# Reading a minibinder interface on an SRPBCC family protein

The target, an SRPBCC family protein from Actinomycetota, has this sequence: MSSCRQQALIEAPIGAVWSLVGDPRRYPEWAGHVVQVTGLPSVDEGATYRQVTRLPLRAITTDFLIDSREDMRDIRLRCLRSGFYSRWLLTEARGATFAEAEVGMEPPALRYRAVDTALGWRWYRRILHESFDGLRAAAERQQAVTPGLATGAVSGRGWSR

The starting design, a minibinder of 77 residues in four helices, has this one: MSRLERKARRLLRRFEAMPEGEAAIQVGFGAFMDVLSRPPDRRFTREEERELRRVLRELGASDEAIDLAIEIIRELD

In silico complex, binder last:
Amino acid sequence: MSSCRQQALIEAPIGAVWSLVGDPRRYPEWAGHVVQVTGLPSVDEGATYRQVTRLPLRAITTDFLIDSREDMRDIRLRCLRSGFYSRWLLTEARGATFAEAEVGMEPPALRYRAVDTALGWRWYRRILHESFDGLRAAAERQQAVTPGLATGAVSGRGWSR
Amino acid sequence: MSRLERKARRLLRRFEAMPEGEAAIQVGFGAFMDVLSRPPDRRFTREEERELRRVLRELGASDEAIDLAIEIIRELD
């Protein structure tokens, strides 16, 4: 089995980052490989959902499982067909968010392990890199449009932007 | 090390050696993920093979590297 891990500081509050990464229904907004998520009326540990994933030759549709979810902290997702998984762990860092992510495939069939062992880490690294770029951009864009979700008084007064 | 793993490592070296190698790796492994994700009764088709060959050739992969990628897919399929 192989996996790839990456971490980065995202200059957005943990609630803003979690609203994006803790809710698979929002993945199409920032995760470039995710086209669509359906069948997830509420985001709960143990729930399954359908995901349309963009692959180089065509998009495919598979079922995913939310393996674990702890609000404002941790989410792990797994494709029930291939065993591809991703995990996100968030830690608050003085108004910003330290995000850690891991992607891999588990458990693969034995013949698939050989290909995964040799080639998989580069693909996983690309997915992580693009996902972090998308997440950071989405979280920062969200902050620019609705700064201070906790400061509702500002939103009611017209804008000097 | 298995025969399939040796083929996959050889493919990686071929892709790494070319200017668009990272893109070729993404396309090639993405095709492997596609095969892994399809239902057991849906095999890799000749049309899909032609499209993969076209894309890899456009990225500059040699015929030898493309043939190796298809060979690996056939073993996964």
């Amino acid at each position: 089995m192989s996996s790839c891990r990456q971490q980065a500081l995202i200059e957005a509050p943990i609630g803003a980052v979690w609203s994006l990464v803790g809710d698979p229904r929002r993945y199409p907004e920032w995760a470039g490989h995710v086209v669509q998520v359906t069948g997830l009326p509420s985001v709960d540990e143990g729930a399954t959902y359908r995901q349309v994933t963009r692959l180089p030759l065509r998009a495919i549709t598979t079922d995913f499982l939310i393996d674990s979810r702890e609000d404002m902290r941790d989410i792990r997702l797994r494709c029930l067909r291939s065993g591809f998984y991703s995990r996100w762990l968030l830690t608050e860092a003085r108004g910003a968010t330290f995000a850690e992510a891991e992607v891999g495939m588990e458990p693969p069939a034995l013949r698939y392990r050989a290909v995964d062992t040799a080639l998989g880490w580069r693909w996983y690294r690309r997915i992580l890199h693009e996902s972090f770029d998308g997440l950071r951009a989405a979280a920062e864009r969200q902050q620019a449009v609705t700064p201070g979700l906790a400061t509702g008084a500002v939103s009611g007064r017209g804008w000097s932007r | 090390m298995s025969r399939l793993e040796r083929k996959a490592r050889r493919l990686l070296r071929r892709f790494e050696a070319m200017p668009e190698g990272e893109a070729a790796i993404q396309v090639g492994f993405g095709a492997f993920m596609d095969v892994l994700s399809r239902p057991p009764d849906r095999r890799f088709t000749r049309e899909e093979e032609r499209e993969l060959r076209r894309v890899l050739r456009e990225l500059g992969a040699s015929d030898e590297a493309i043939d190796l990628a298809i060979e690996i897919i056939r073993e996964l399929d």

The site has two sides. One is a helical stretch of the target from R111 to R126, where arginines lie among nonpolar residues such as V115, L119 and W123. The other is made of strands and loops, including the target's L55 to R58, S82, F84 and M105. The binder lays its helix 2 across both sides, with its other helices at the edges.

Every structure and every change in binding described here comes from computation, and none from measurement. Each mutant is made from the best design so far and compared with it, and edits always refer to binder residues.

## Helix 2 and the edges of the site

What happens with R38K+E48Q, in the loop after helix 2 and in helix 3? The mutant ranks far worse. Before the edits, the binder's R38 sits near the like charge of the target's R58, while the binder's E48 forms a salt bridge with that same arginine. Lysine keeps the positive charge and glutamine removes the negative one, which may leave the repulsion less well offset. The mutant cannot be placed on the target reliably, however, and neither edit can be blamed alone.

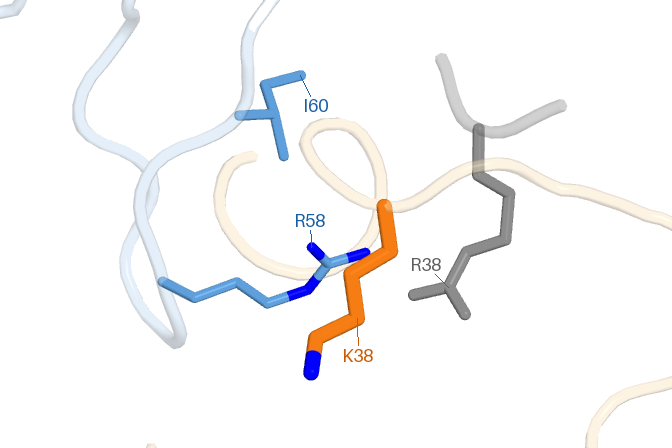
R38K is overlaid on the earlier design's pose near the target's R58 and I60, with the old side chain gray, the new one orange and target residues blue. The close-ups each come from a single predicted structure, whose polar contacts are dashed; the text counts only contacts that most of the models share.

How does F32Y, in helix 2, fare? Predicted binding is much weaker. The binder's F32 rests against the target's V115 and L119, and with tyrosine there is no dependable model of the complex. The only addition is a hydroxyl group, so a plausible inference is that this greasy spot offers it neither room nor a hydrogen-bond partner.

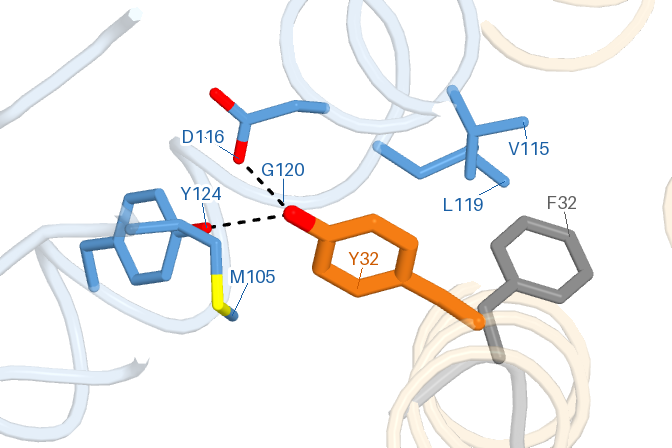
F32Y is shown among the target's M105, V115, D116, L119, G120 and Y124.

What about V27S, earlier in the same helix? The edit is predicted to be harmless, leaving the rank about the same. Valine leans on the target's P56, which the smaller, polar serine only grazes. Elsewhere, the binder's F32 trades the target's L119 for M105 and Y112, and the binder's L36 reaches the target's S82. Either the valine contributes little or these shifts make up for it. With no gain, the edit is not kept.

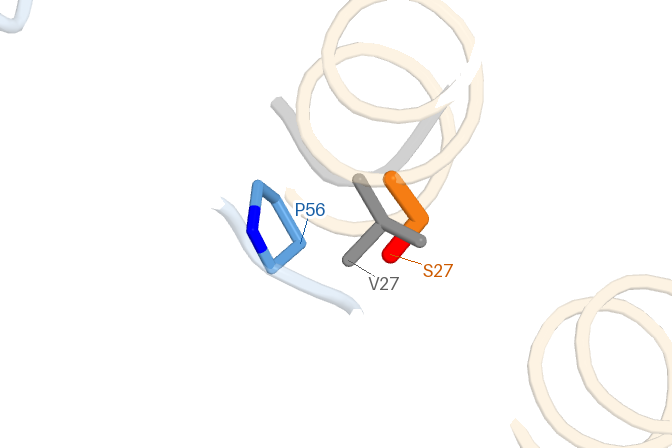
V27S is shown beside the target's P56.

What comes of P39D+E75P, in the loop after helix 2 and near the end of helix 4? This pair ranks far lower. The binder's P39 and E75 merely brush the target's R81 and R111, respectively, and the mutant has no clear binding position. Such faint contacts hardly explain the drop. The cause may lie in the backbone, since one edit takes a rigid proline out of a loop and the other puts one into a helix.

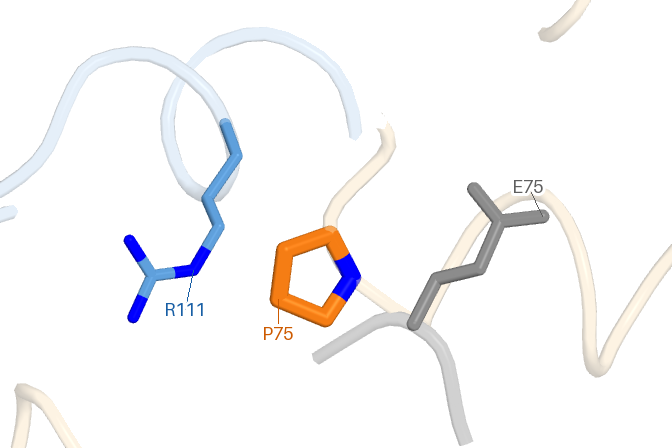
E75P is shown next to the target's R111.

How does the design respond to I72D, also in helix 4? The edit is predicted to be very harmful. Isoleucine makes only glancing contact with the target's V115, yet with aspartate the binder's placement becomes uncertain. A charged group is a poor neighbour for valine, and it may also disturb the nonpolar packing that holds helix 4 against the rest of the binder. The starting design is still the best design so far.

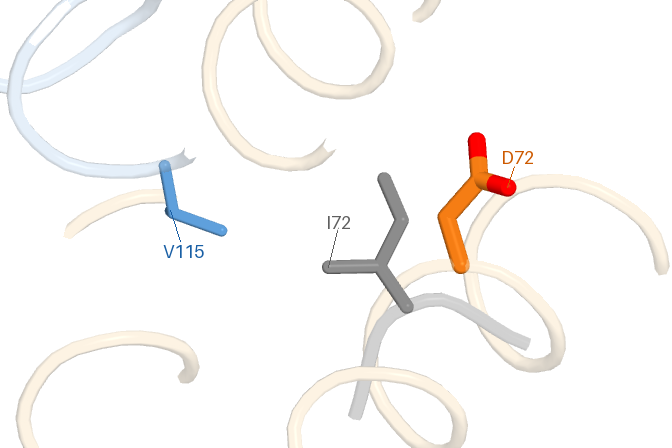
I72D is overlaid on the earlier design's pose beside the target's V115.

## The start of helix 2

What does Q26F do? It makes predicted binding much stronger. Glutamine hydrogen-bonds to the backbone of the target's R122 and lies against its W123 and R126. Phenylalanine gives up the hydrogen bond, stays against W123 and R126, and also reaches the target's P56 on the other side of the site. An aromatic ring suits tryptophan, proline and the flat end of arginine, and the added nonpolar contact apparently outweighs the lost bond. This mutant becomes the best design so far.

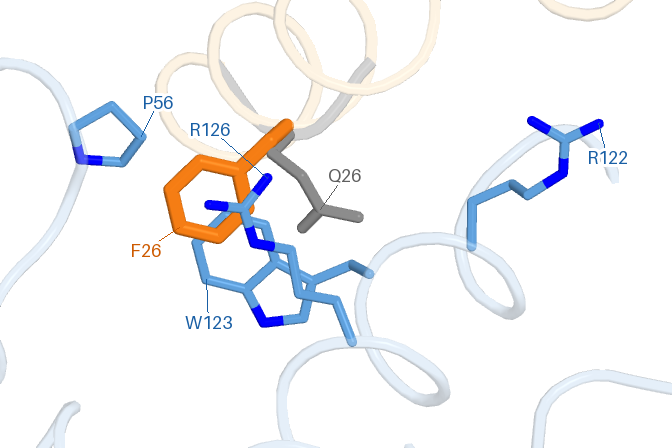
Q26F is shown with the target's P56, R122, W123 and R126.

And A23R, one helical turn earlier? It ranks far worse. The binder's A23 just skims the target's R126, and the arginine mutant yields no trustworthy arrangement of the two proteins. A long, positive side chain beside another arginine could cause repulsion, crowding or both.

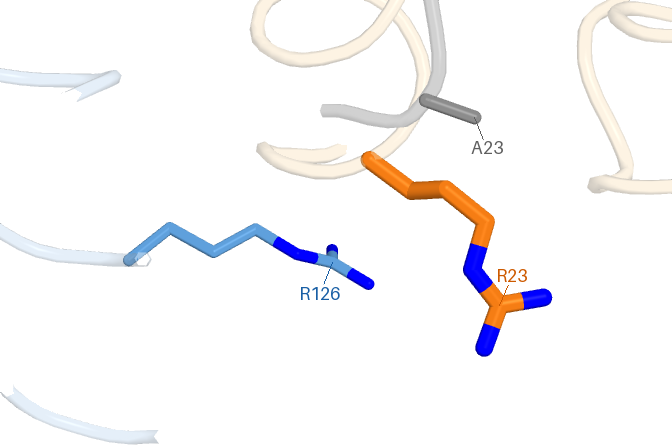
A23R is shown near the target's R126.

Where does E22I+I25V leave the design? Predicted binding is weaker. In the best design so far, the binder's E22 forms salt bridges with the target's R122 and R125, whereas isoleucine holds no lasting contact. Valine at binder position 25 still meets R122, as isoleucine does. The binder's E16 stops resting against R122 and its L4 leaves the target's A114, while its R38 gains a backbone hydrogen bond to the target's R81. The lost charge pairing is a likely cost, though the edits are not separated.

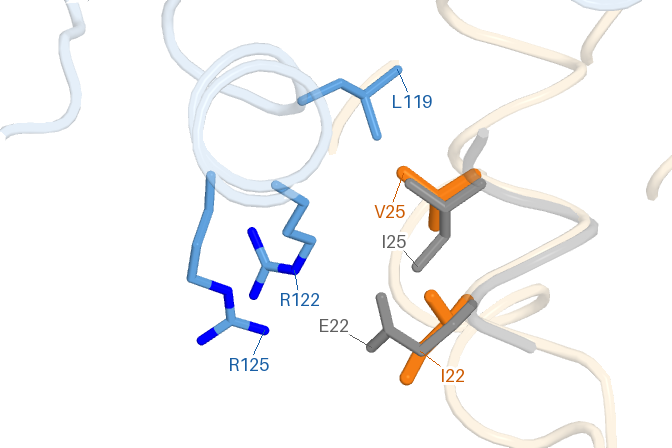
E22I+I25V is shown with the target's L119, R122 and R125.

## Facing the target's strands and loops

What is the effect of L52P, in helix 3? The mutant ranks much lower. Leucine and proline both touch the target's L57, and the binder's V27 now does too. The losses appear in helix 1, where the binder's L4, E5 and A8 part from the target's A114, T117 and L119, respectively. Proline lacks the backbone hydrogen that a helix needs, so it may distort helix 3 and shift how the whole binder sits.

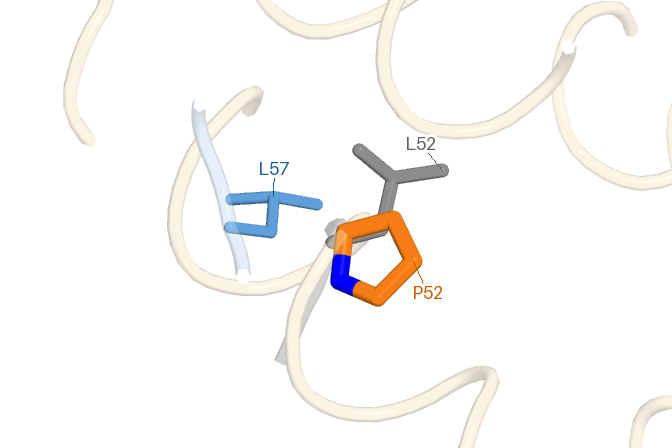
L52P is shown against the target's L57.

How does E22W+M33L, with both edits in helix 2, turn out? The combination is predicted to be very harmful. Tryptophan lies against the target's R122 but cannot replace the glutamate's salt bridges to R122 and R125, and the binder's E16 again stops resting on R122. The binder's M33 reaches the target's F84 and M105, while leucine meets the target's L55 and W123 instead. Methionine's long, flexible chain may fit where a branched one cannot, but either edit could account for the drop.

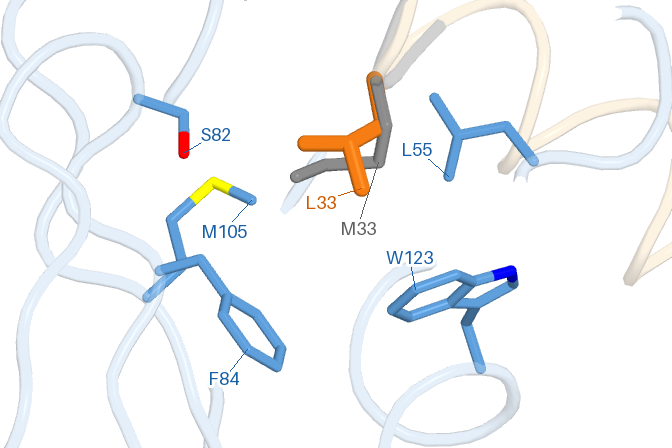
M33L is shown among the target's L55, S82, F84, M105 and W123.

What follows from D34I+R38E, in helix 2 and the loop after it? Predicted binding is far weaker. The binder's D34 lies against the target's L55 and R58 and forms a salt bridge with the latter, which isoleucine cannot do. Glutamate at binder position 38 removes a like charge near R58, which looks attractive on paper, yet the mutant has no reliable bound arrangement. As with R38K+E48Q, an acidic partner of R58 is lost while R38 also changes, so the salt bridge is only a suspect.

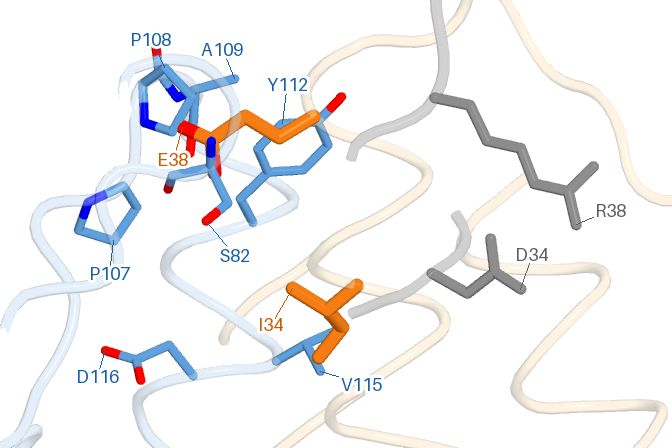
D34I+R38E is overlaid on the earlier design's pose, with the target's S82, P107, P108, A109, Y112, V115 and D116 drawn.

## Along the body of helix 2

What does V35L+L36I bring? The mutant ranks better. Neither valine nor leucine at binder position 35 keeps in contact with the target. At position 36, isoleucine retains leucine's contacts with the target's M105 and Y112 and adds S82. The binder's F32 gains M105 and Y112, while it and the binder's A8 lose the target's L119. The nonpolar side chains may nest more snugly, but similar shifts accompany V27S without benefit, so contacts alone do not explain the gain. Both edits join Q26F in the best design so far.

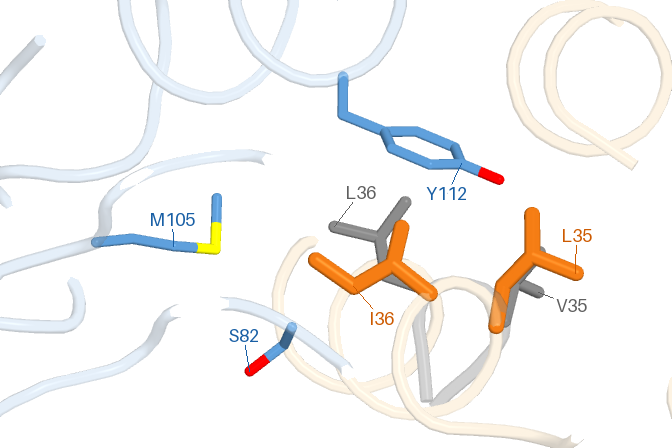
V35L+L36I is shown with the target's S82, M105 and Y112.

How does G28F compare? It is predicted to be helpful. Glycine has no side chain and makes no sustained contact, while phenylalanine settles against the target's L119. The ring probably covers nonpolar surface that the binder's A8 and F32 have left, and replacing glycine may also steady the helix. G28F is carried forward into the best design so far.

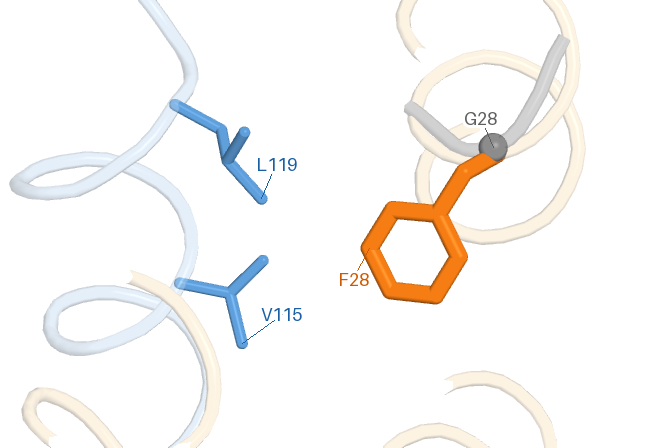
G28F is shown beside the target's V115 and L119.

What happens with E16P+F32L, in helices 1 and 2? This mutant ranks lower. The binder's E16 rests on the target's R122 and forms a salt bridge with it, and proline does neither. The binder's F32 spans the target's M105, Y112 and V115, of which the smaller leucine keeps only V115. Elsewhere the binder's A8, L12 and I36 gain the target's L119, R122 and P108, respectively, and its L4 loses the target's A114. Those gains seem not to repay the losses, and both edits could contribute.

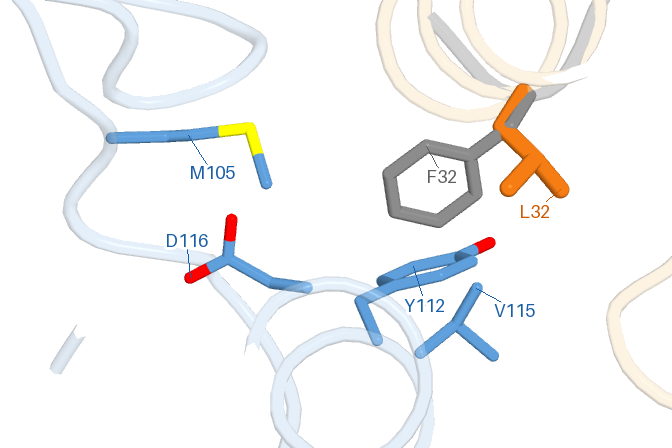
F32L is shown with the target's M105, Y112, V115 and D116.

And what of G30W, in the middle of helix 2? Predicted binding is much weaker. Glycine sits just within reach of the target's L55, P56 and W123, and tryptophan presses against the target's L55, P56 and R58. Meanwhile the binder's F29, M33 and L52 lose the target's D116, L55 and L57, respectively. The bulky ring seems to act as a wedge. Unlike position 28, this glycine apparently marks a place where the helix needs to lie close.

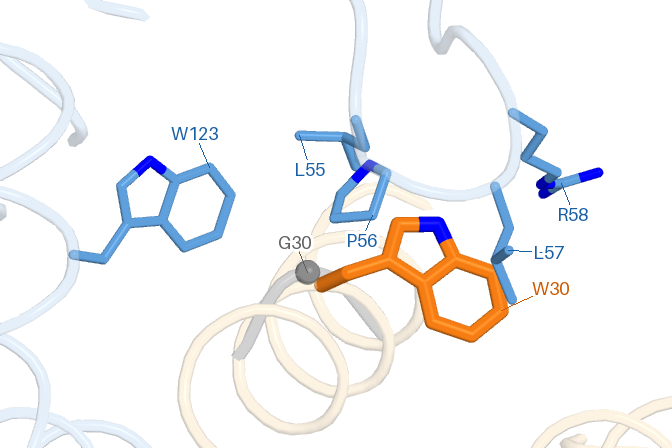
G30W is shown among the target's L55, P56, L57, R58 and W123.

What does I36A+S62D change, in helix 2 and a later loop? Predicted binding is essentially unchanged. Alanine keeps isoleucine's contacts with the target's S82 and Y112 but falls short of M105. Binder position 62 has no regular contact as either serine or aspartate, and the binder's L76 gains a backbone hydrogen bond to the target's Y112. Position 36 thus seems not to need a large side chain, unless the other changes compensate. Neither edit is kept.

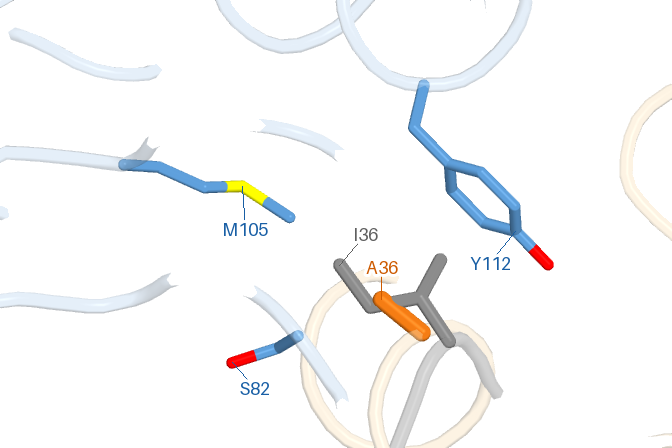
I36A is shown with the target's S82, M105 and Y112.

## Helix 1 against the target's helical stretch

How does A8R+P40A, in helix 1 and the loop after helix 2, come out? It ranks worse. The binder's A8 lightly brushes the target's V115, A118 and L119. Arginine hydrogen-bonds to the backbone of the target's A114 and lies against V115, but the binder's L4 loses V115. Position 40 only grazes the target's R81, before and after. The arginine may displace a well-matched nonpolar contact, or the loop may miss its proline.

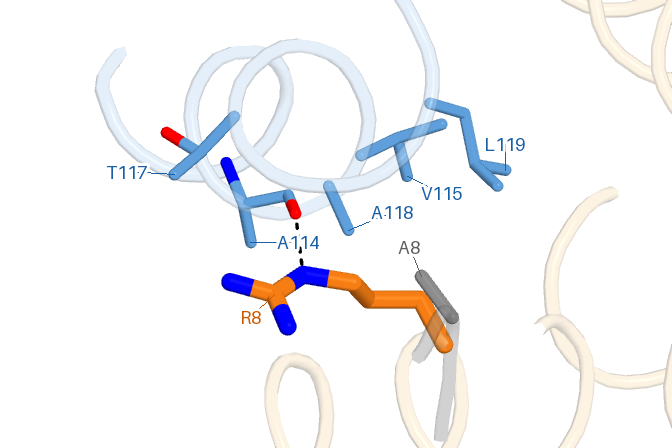
A8R is shown with the target's A114, V115, T117, A118 and L119.

What is the result of R9K+E16P, both in helix 1? The pair is predicted to be harmful. Lysine rests on the target's A118 just as arginine does. Proline again gives up the glutamate's contact and salt bridge with the target's R122, although the binder's L12 now touches that arginine. Both mutants containing E16P rank lower, which casts suspicion on the proline, but it is never tested alone.

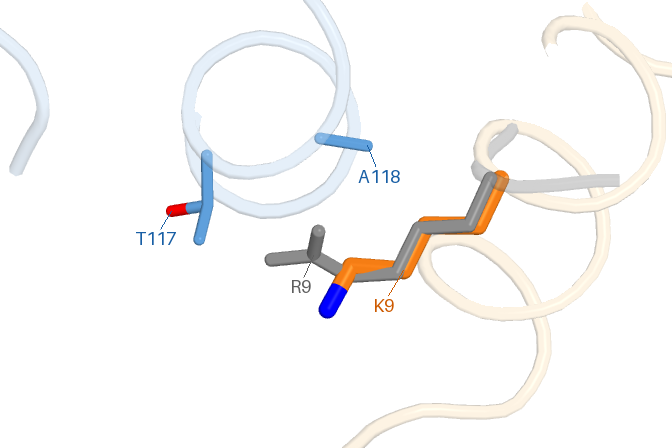
R9K is shown beside the target's T117 and A118.

## What this target wants from a binder

The best design overall carries Q26F+G28F+V35L+L36I. It ranks far better than the start, and its interface is predicted with confidence. Its sequence is: MSRLERKARRLLRRFEAMPEGEAAIFVFFGAFMDLISRPPDRRFTREEERELRRVLRELGASDEAIDLAIEIIRELD

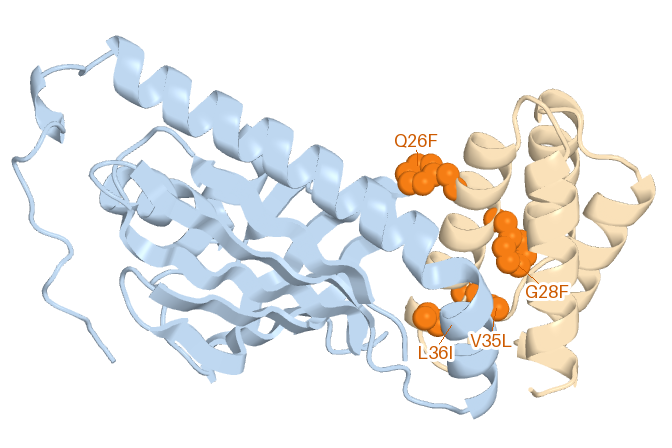
The final complex is shown with the target pale blue, the binder pale orange and the side chains that differ from the start as orange spheres.

The predictions favor a nonpolar, largely aromatic face on helix 2. The clearest gains come from phenylalanine at binder position 26, against the target's P56, W123 and R126, and at 28, against its L119. The binder's F29, never edited, sits among the target's D116, L119, G120, W123 and Y124. The binder's F32 covers the target's M105, Y112 and V115, and its M33 reaches the target's L55, F84 and M105. Leucine at 35 and isoleucine at 36 are favored as a pair, though 36 and 27 appear to tolerate smaller residues. The binder's L4, L12, L52 and L76 add nonpolar contacts at the edges.

Around that face, the predictions favor keeping acidic partners for the target's arginines: the binder's E16 and E22 for R122, and its D34 and probably E48 for R58. This evidence is softer, because each is changed only alongside another residue.

They disfavor tyrosine at binder position 32, a bulky ring at 30, arginine at 23 and aspartate at 72. Every mutant that puts proline into a helix also ranks lower. Added bulk is predicted to help where it covers open nonpolar surface, and to hurt where it pushes neighbouring side chains off the target.